# Nanobody variants against a TrkA domain protein from Actinomycetes

Target, a TrkA domain protein from Actinomycetes: MGHGIKVTELFGIGTKYEIACSRQQRLAVVHLKDGRRELYAFEAGGNADEPSAVIHLDEEEARRVAAVLLGTYFQD

Starting nanobody, numbered sequentially along its chain: QLQLVESGGGLVQAGGSMRLSCAASGTIGIYIMGWHRQAPGKQRELVAKIFRGITSYDDSVKGRFTISRDNTKNTVYLQMNSLKVEDTAVYYCAAPGVPAPSEIYWGQGTQVTVSS

Here is the predicted structure of the unmutated complex.
């Protein structure tokens, strides 16, 4: 059942989700307890302390990103 | 690798105050910065942590201790007020990275001794 998502509680801060992707890339998503999210991208062979990108998302932005990734976004 | 250096410890009377500092060798923005302490014969315990302005405290120090950080100085502080004898411990600065892997960077520790 270990399907590439590791969940870590950051007691008092929020929850971190780590997703192993293909090509040895990784994503980490932190849900902060105040509703903000941070998305961290890591390239294969990269320094674990130096993400290649950090994206700050509020709840609405996160919802839109999720819809696009799942293919459920409808453009008016 | 991130290097952490604590300072500010020493001897203080109960009821007194003390501020600890933790200077980091690089940017601290992607780390959950924290303070832990270890009293003689006890296991190391989390005291306070901070990430993106969100703070968390152990119940034994709430209302008395305040963690803060200055990203421009790559420094984390622990303001300790209303100190009690039971706060006597070696205090360690810690910086677990947000991303995996689970490496935690630790400082060497600074002794805080609270006398009655």
């Amino acid at each position: 059942m270990g399907h590439g998502i590791k969940v870590t509680e950051l007691f008092g801060i929020g929850t971190k989700y780590e997703i192993a992707c293909s090509r040895q890339q990784r994503l980490a998503v932190v849900h902060l307890k105040d509703g903000r999210r941070e998305l961290y991208a890591f390239e294969a062979g990269g320094n674990a302390d130096e993400p290649s990108a950090v994206i700050h998302l509020d709840e609405e932005e996160a919802r839109r990103v999720a819809a696009v990734l799942l293919g459920t976004y409808f453009q008016d | 690798q991130l290097q952490l250096v604590e300072s500010g410890g020493g001897l203080v009377q109960a009821g007194g105050s003390m501020r600890l500092s933790c200077a980091a060798s690089g940017t601290i923005g992607i780390y959950i910065m924290g303070w832990h302490r270890q009293a003689p014969g006890k296991q190391r315990e989390l005291v306070a942590k901070i990430f993106r302005g969100i703070t968390s405290y152990d119940d034994s120090v709430k209302g008395r201790f305040t963690i803060s950080r200055d990203n421009t100085k790559n420094t984390v502080y622990l303001q300790m007020n209303s100190l009690k004898v039971e706060d006597t411990a070696v205090y360690y600065c810690a910086a677990p990275g947000v991303p995996a892997p689970s490496e935690i960077y630790w400082g060497q520790g600074t002794q805080v001794t609270v006398s009655s």

All structures and effects on binding are computed rather than measured, with each design judged by a model's score for its interface.

## Trial 1: A100K

A100K, in CDR3 of the starting binder, is predicted to impair binding severely. A100 only grazes target K16 and A48, and with lysine there the binder cannot be placed reliably. A long, positively charged side chain may be unwelcome so near target K16. The starting design remains the parent, the best design so far and the basis for the next edit.

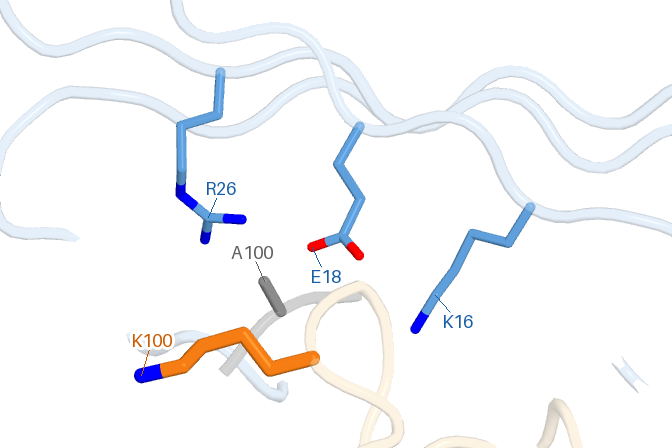
A100K overlaid on the parent's pose, with the old side chain in gray, the new one in orange and target K16, E18 and R26 in blue. The close-ups each come from a single predicted structure, whose polar contacts are dashed; only those that persist from model to model count as bonds in the text.

## Trial 2: Y105W

The CDR3 edit Y105W is inferior to the parent by the score. Y105 forms a hydrogen bond with target D49, whereas the variant has no dependable binding geometry. Tryptophan is bulkier and lacks the tyrosine hydroxyl, so it probably cannot reach that carboxylate in the same way.

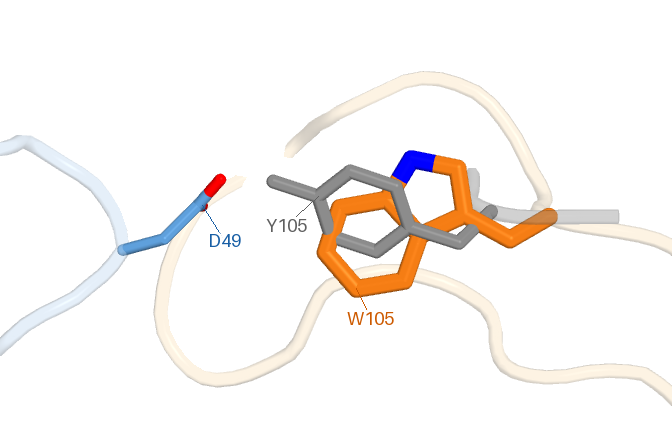
Y105W beside target D49.

## Trial 3: I54V, G97Y and P99N

Together, I54V in CDR2 and G97Y and P99N in CDR3 are far inferior by the score. In the parent, I54 rests against target I13, L32, K33 and D34, G97 brushes target K16, and P99 meets target F42. The variant's placement is uncertain. Lost hydrophobic contact or a reshaped CDR3 could be responsible, but the edits cannot be judged separately.

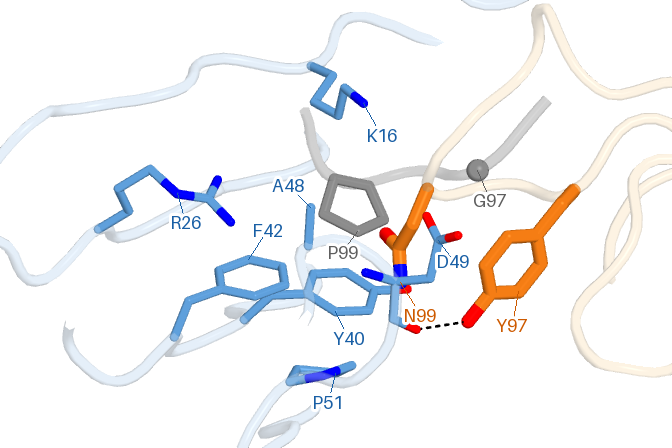
P99N and G97Y among target residues including K16, Y40, F42 and D49.

## Trial 4: K49V

K49V, in CDR2, is predicted to improve binding. The lysine donates a hydrogen bond to the backbone of target F11 and lies against F11 and I13. Valine gives up the bond but keeps both nonpolar contacts. Binder I32 and P96 also gain contact with target F11, and binder S56 now bonds to its backbone.

A compact, uncharged side chain may let this hydrophobic patch settle more closely against the binder. The variant becomes the parent.

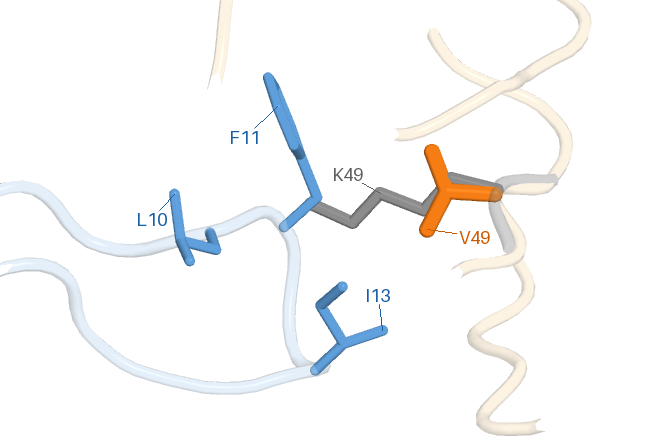
K49V with target L10, F11 and I13.

## Trial 5: F51L

By the score, the CDR2 edit F51L is inferior to the new parent. Leucine touches target I13 and L32 just as phenylalanine does, so the contacts do not explain the difference. The larger, flat ring may simply fill the space better, and F51 stays.

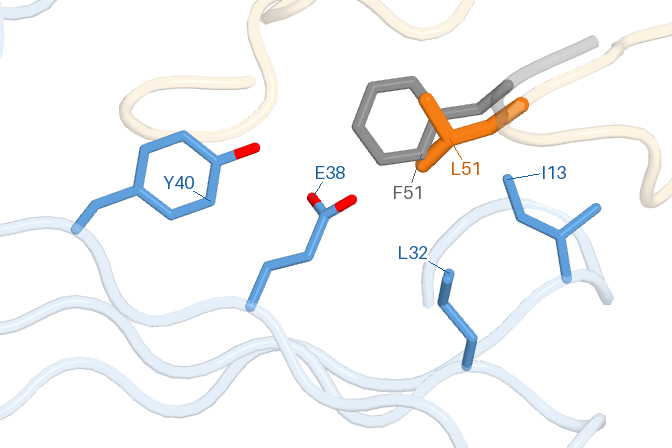
F51L near target I13, L32, E38 and Y40.

## Trial 6: S56V

S56V, also in CDR2, is superior by the score. Serine contacts target G12 and bonds to the backbone of F11. Valine loses that bond but reaches both G12 and I13, while the backbone of binder A100 gains a hydrogen bond to target K16. As at binder position 49, a small hydrophobic group appears to suit this stretch of the target better than a polar one. S56V joins K49V in the parent.

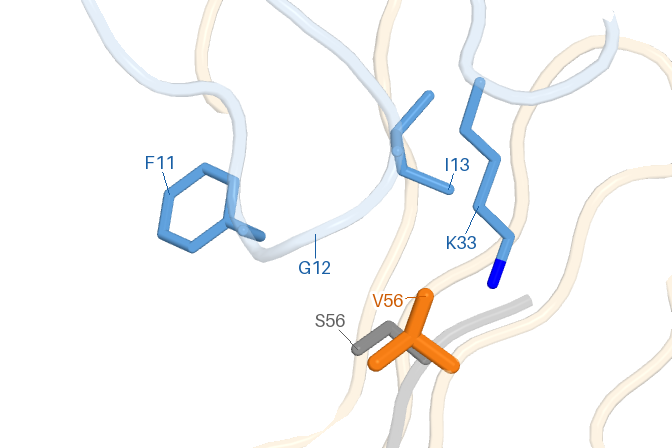
S56V with target F11, G12, I13 and K33.

## Trial 7: R52N, I54V and S102Y

Combining R52N and I54V in CDR2 with S102Y in CDR3 is predicted to impair binding greatly. R52 has extensive ties to the target: a salt bridge with E38, a hydrogen bond to Y40, a backbone hydrogen bond to R36 and packing against L32. I54 sits on the adjoining surface, while S102 has no consistent partner.

No reliable complex emerges for the variant. Short, neutral asparagine cannot replace the salt bridge, which is a plausible cause, although I54V also appears in the unfavorable combination of trial 3.

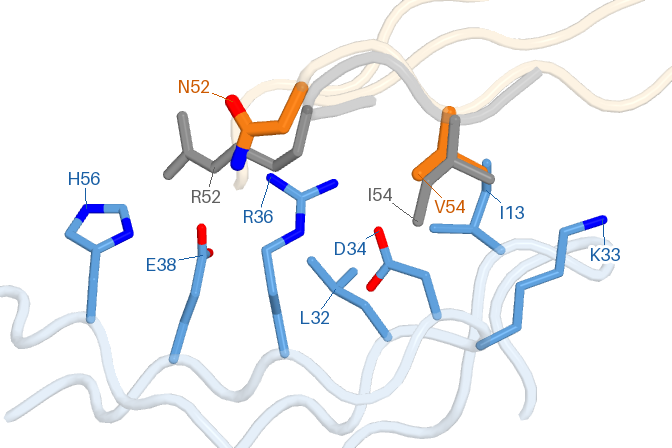
R52N and I54V overlaid on the parent's pose, near target I13, L32, R36 and E38.

## Trial 8: I30L, V49K and P101G

The variant carrying I30L in CDR1, V49K in CDR2 and P101G in CDR3 is inferior by the score. L30 settles against target P51, which I30 only skims. K49 regains its bond to the target F11 backbone but loses valine's packing with F11 and I13, and G101 keeps only a trace of proline's contact with target E18.

Hydrogen bonds from binder Y31 to target D49 and from binder R52 to target Y40 also disappear. Trial 4 makes the returning lysine a suspect, though its effect is not isolated here.

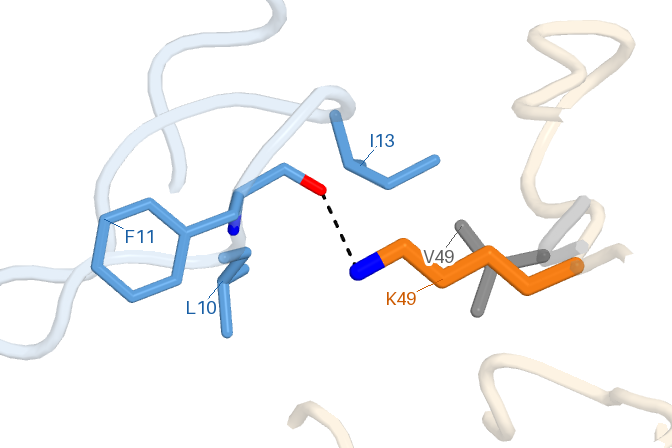
V49K with target L10, F11 and I13.

## Trial 9: Y31F

Y31F, in CDR1, leaves predicted binding essentially unchanged. Removing the hydroxyl ends the hydrogen bond to target D49, but the ring still leans on that residue. The bond therefore seems to contribute little, perhaps because water can satisfy the same groups. The parent keeps Y31.

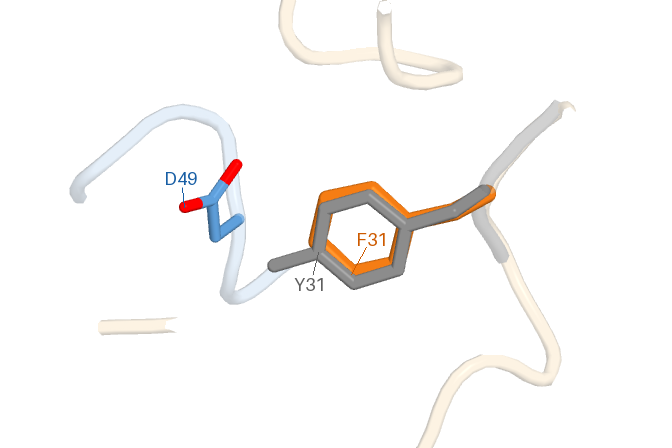
Y31F next to target D49.

## Trial 10: I54A

I54A is far inferior to the parent by the score. This CDR2 isoleucine spans target I13, L32, K33 and D34, and the alanine variant finds no well-defined position on the target. A lone methyl group is probably too small to cover that surface. Because the edit stands alone, it points directly to the importance of I54.

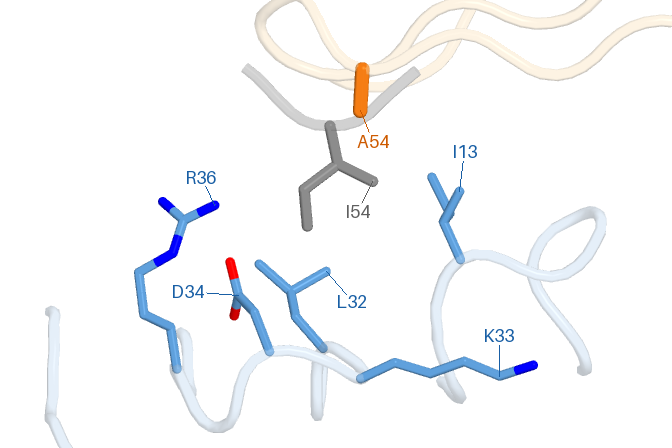
I54A with target I13, L32, K33, D34 and R36.

## Trial 11: F51D, P99W and P101R

F51D in CDR2, with P99W and P101R in CDR3, is predicted to impair binding sharply. In the parent, F51 lies against target I13, L32 and E38, P99 against target Y40 and F42, and P101 against target E18. The variant cannot be positioned with confidence. Aspartate would bring a negative charge to a largely hydrophobic site beside target E38, and replacing both prolines could loosen CDR3. Either or both may matter.

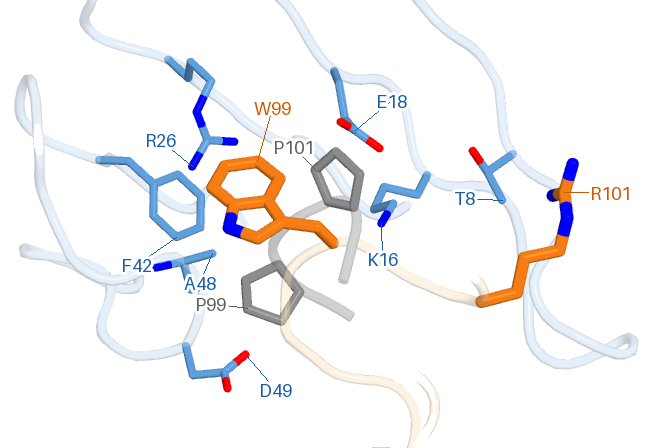
P99W and P101R overlaid on the parent's pose, near target K16, E18, R26 and F42.

## Trial 12: F51L

F51L, now made in a parent that includes S56V, is far inferior by the score. F51 contacts target I13, L32 and E38, and this time the leucine variant has no trustworthy placement. The direction agrees with trial 5 and suggests a preference for the aromatic ring, although the contacts do not establish why the penalty is larger.

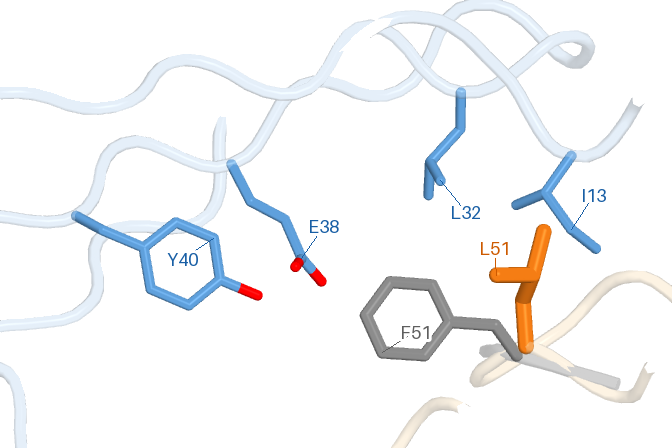
F51L overlaid on the parent's pose, with target I13, L32, E38 and Y40.

## Trial 13: V56F

The CDR2 edit V56F is predicted to impair binding by a wide margin. Valine touches target G12 and I13, whereas phenylalanine shifts to F11 and G12. Binder V49 also loses target I13, and binder Y31 and R52 lose their respective hydrogen bonds to target D49 and Y40. Such scattered losses suggest that the ring is too large for this spot and displaces the binder.

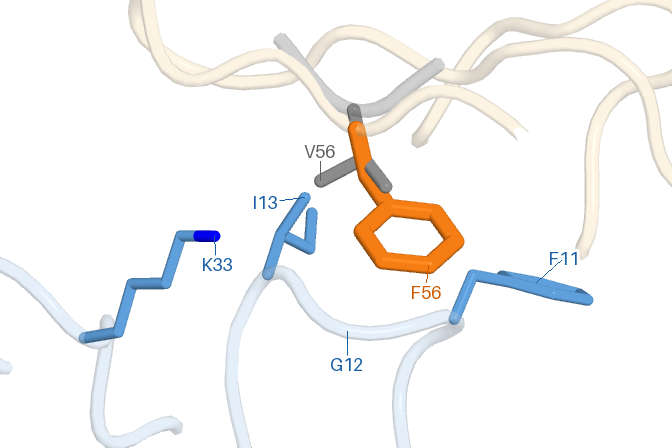
V56F beside target F11, G12, I13 and K33.

## Trial 14: I30L, P96W and P101G

I30L in CDR1, together with P96W and P101G in CDR3, is superior by the score. Where P96 reaches only target F11, tryptophan extends across T8, L10 and F11. L30 meets target P51, and G101 gives up proline's packing with target E18. Binder P99 and A100 gain contact with target D49, and A100 forms a backbone-to-backbone hydrogen bond with target A48.

The gain comes despite losing the hydrogen bonds from binder Y31 to target D49 and from binder R52 to target Y40. The broad indole ring plausibly helps by covering more hydrophobic surface, and glycine may let CDR3 adjust. Trial 8 shares I30L and P101G but also alters position 49, so it does not isolate P96W. All three edits pass into the parent.

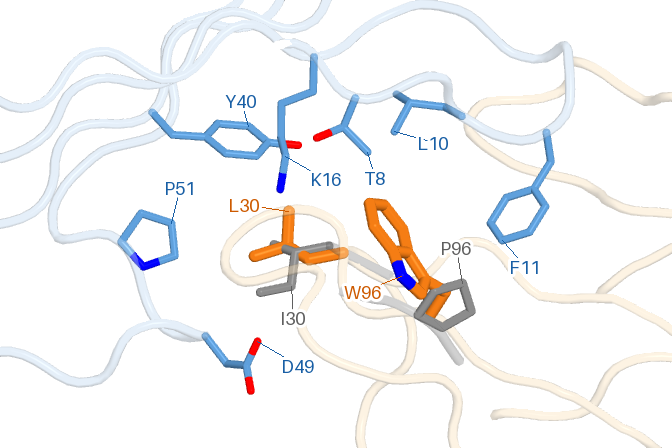
P96W and I30L with target residues including T8, L10, F11 and P51.

## Trial 15: G97F

G97F, in CDR3, is about level with the new parent by the score. Glycine has no stable partner, while phenylalanine reaches target D49, and binder A100 and I104 pick up target F42 and F11, respectively. However, the backbone hydrogen bonds from binder P99 to target K16 and from binder A100 to target A48 are lost. The gains and losses may cancel, and G97 is retained.

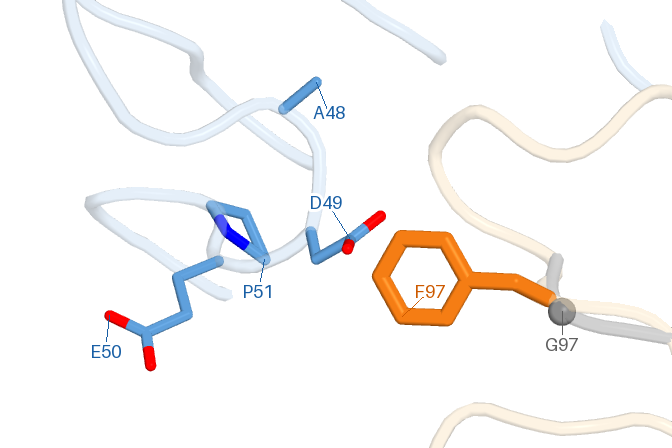
G97F near target A48, D49, E50 and P51.

## Trial 16: V49K, V56D and W96T

Introducing V49K and V56D in CDR2 with W96T in CDR3 is predicted to impair binding. K49 trades packing against target F11 for a hydrogen bond to its backbone, and D56 still touches target G12. T96 holds none of tryptophan's contacts with target T8, L10 and F11, and binder I32 loses F11 too. Reduced hydrophobic cover around target F11 is a likely explanation, though each edit's share is unknown.

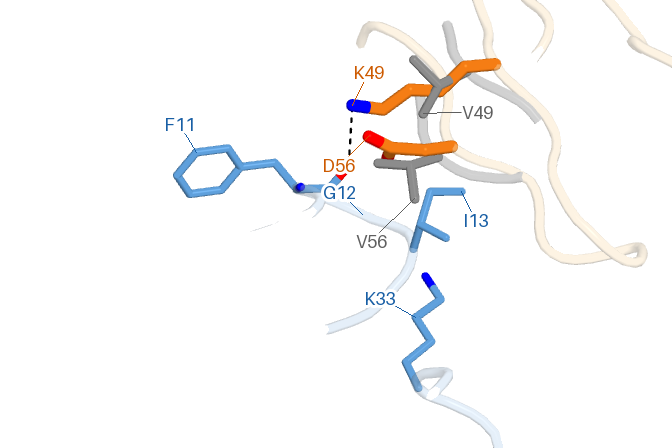
V56D and V49K with target F11, G12, I13 and K33.

## Trial 17: V56L

V56L is inferior by the score. In this parent, valine contacts only target G12. Leucine adds target I13, but the backbone bond between binder A100 and target A48 disappears. Taken with V56F, this suggests that position 56 has little room for anything larger than valine, even when the extra bulk makes a new contact.

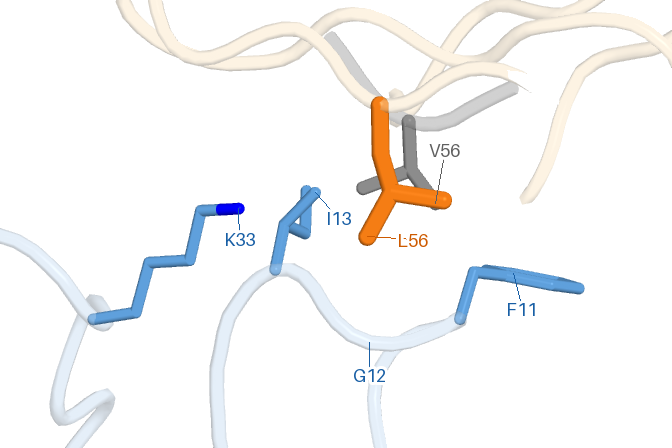
V56L beside target F11, G12, I13 and K33.

## Trial 18: P99N, A100L and I104T

The CDR3 edits P99N, A100L and I104T are together predicted to impair binding. N99 preserves the backbone bond to target K16 and contact with F42 and D49, but loses Y40 and P51. L100 reaches target E18, R26 and F42 while giving up alanine's packing and backbone bond with D49. T104 drops a marginal contact with target F11. The new leucine contacts apparently do not offset these losses, which may include proline's restraint on the loop.

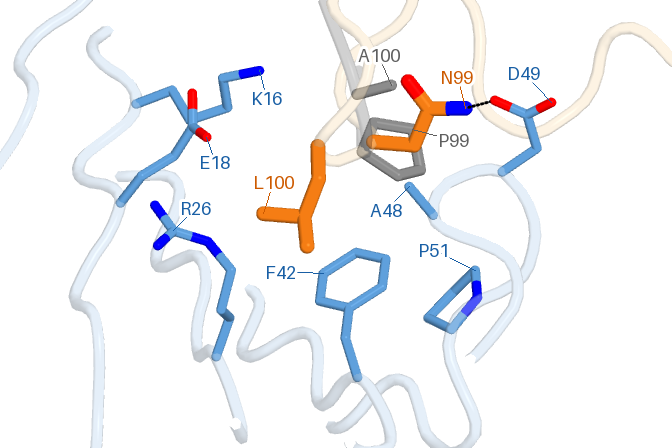
P99N and A100L among target residues including K16, E18, F42 and D49.

## Trial 19: V49F

By the score, V49F in CDR2 is far inferior to the parent. Phenylalanine keeps contact with target F11 but not I13. Binder I32 separates from target L10 and F11, and binder W96 from target T8. The ring probably crowds its neighbors off the patch, so size appears to matter here as well as hydrophobicity.

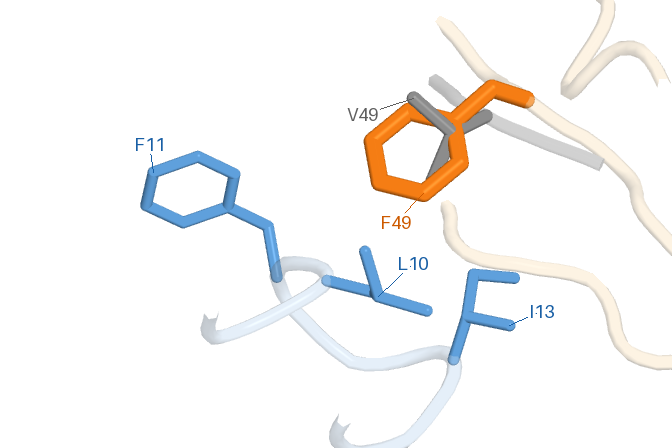
V49F with target L10, F11 and I13.

## The design with I30L, K49V, S56V, P96W and P101G

The best design overall comes from trial 14 and includes the edits of trials 4 and 6. It is far superior to the starting nanobody by the score, and its interface is modelled with confidence.

Final sequence: QLQLVESGGGLVQAGGSMRLSCAASGTIGLYIMGWHRQAPGKQRELVAVIFRGITVYDDSVKGRFTISRDNTKNTVYLQMNSLKVEDTAVYYCAAWGVPAGSEIYWGQGTQVTVSS

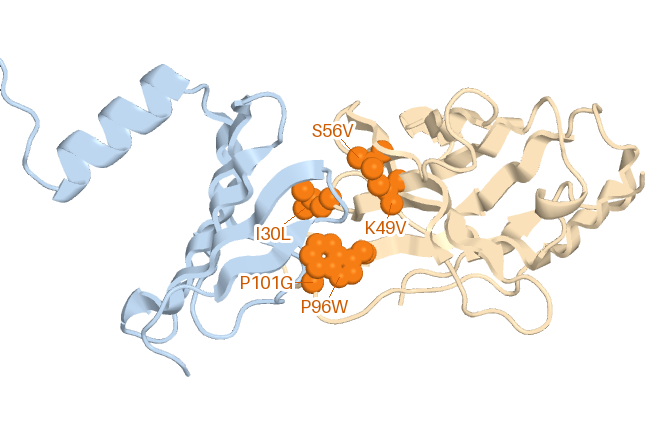
The whole final complex, with the target in pale blue, the binder in pale orange and side chains that differ from the start as orange spheres.

The predictions favor a binder that covers target L10, F11, G12 and I13 with well-fitted hydrophobic side chains. Valine is preferred at binder positions 49 and 56, even at the cost of hydrogen bonds to the target backbone. Binder I32 lies on the same patch, as does a large aromatic residue at position 96, although the support for W96 comes from combined edits.

Around target I13 and L32, the predictions favor an aromatic ring at binder position 51 and the full bulk of isoleucine at 54, with positively charged R52 paired to target E38. In CDR3, the favored design keeps V98, P99 and A100, which pack along target Y40, F42 and the A48 to P51 loop and make backbone hydrogen bonds to K16, A48 and D49. The hydroxyl of binder Y31 appears dispensable.

The predictions disfavor lysine or phenylalanine at binder position 49, leucine or phenylalanine at 56, smaller side chains at 51 and 54, lysine at 100 and tryptophan at 105. Replacing R52 or P99 also looks risky, though each is tested only alongside other edits.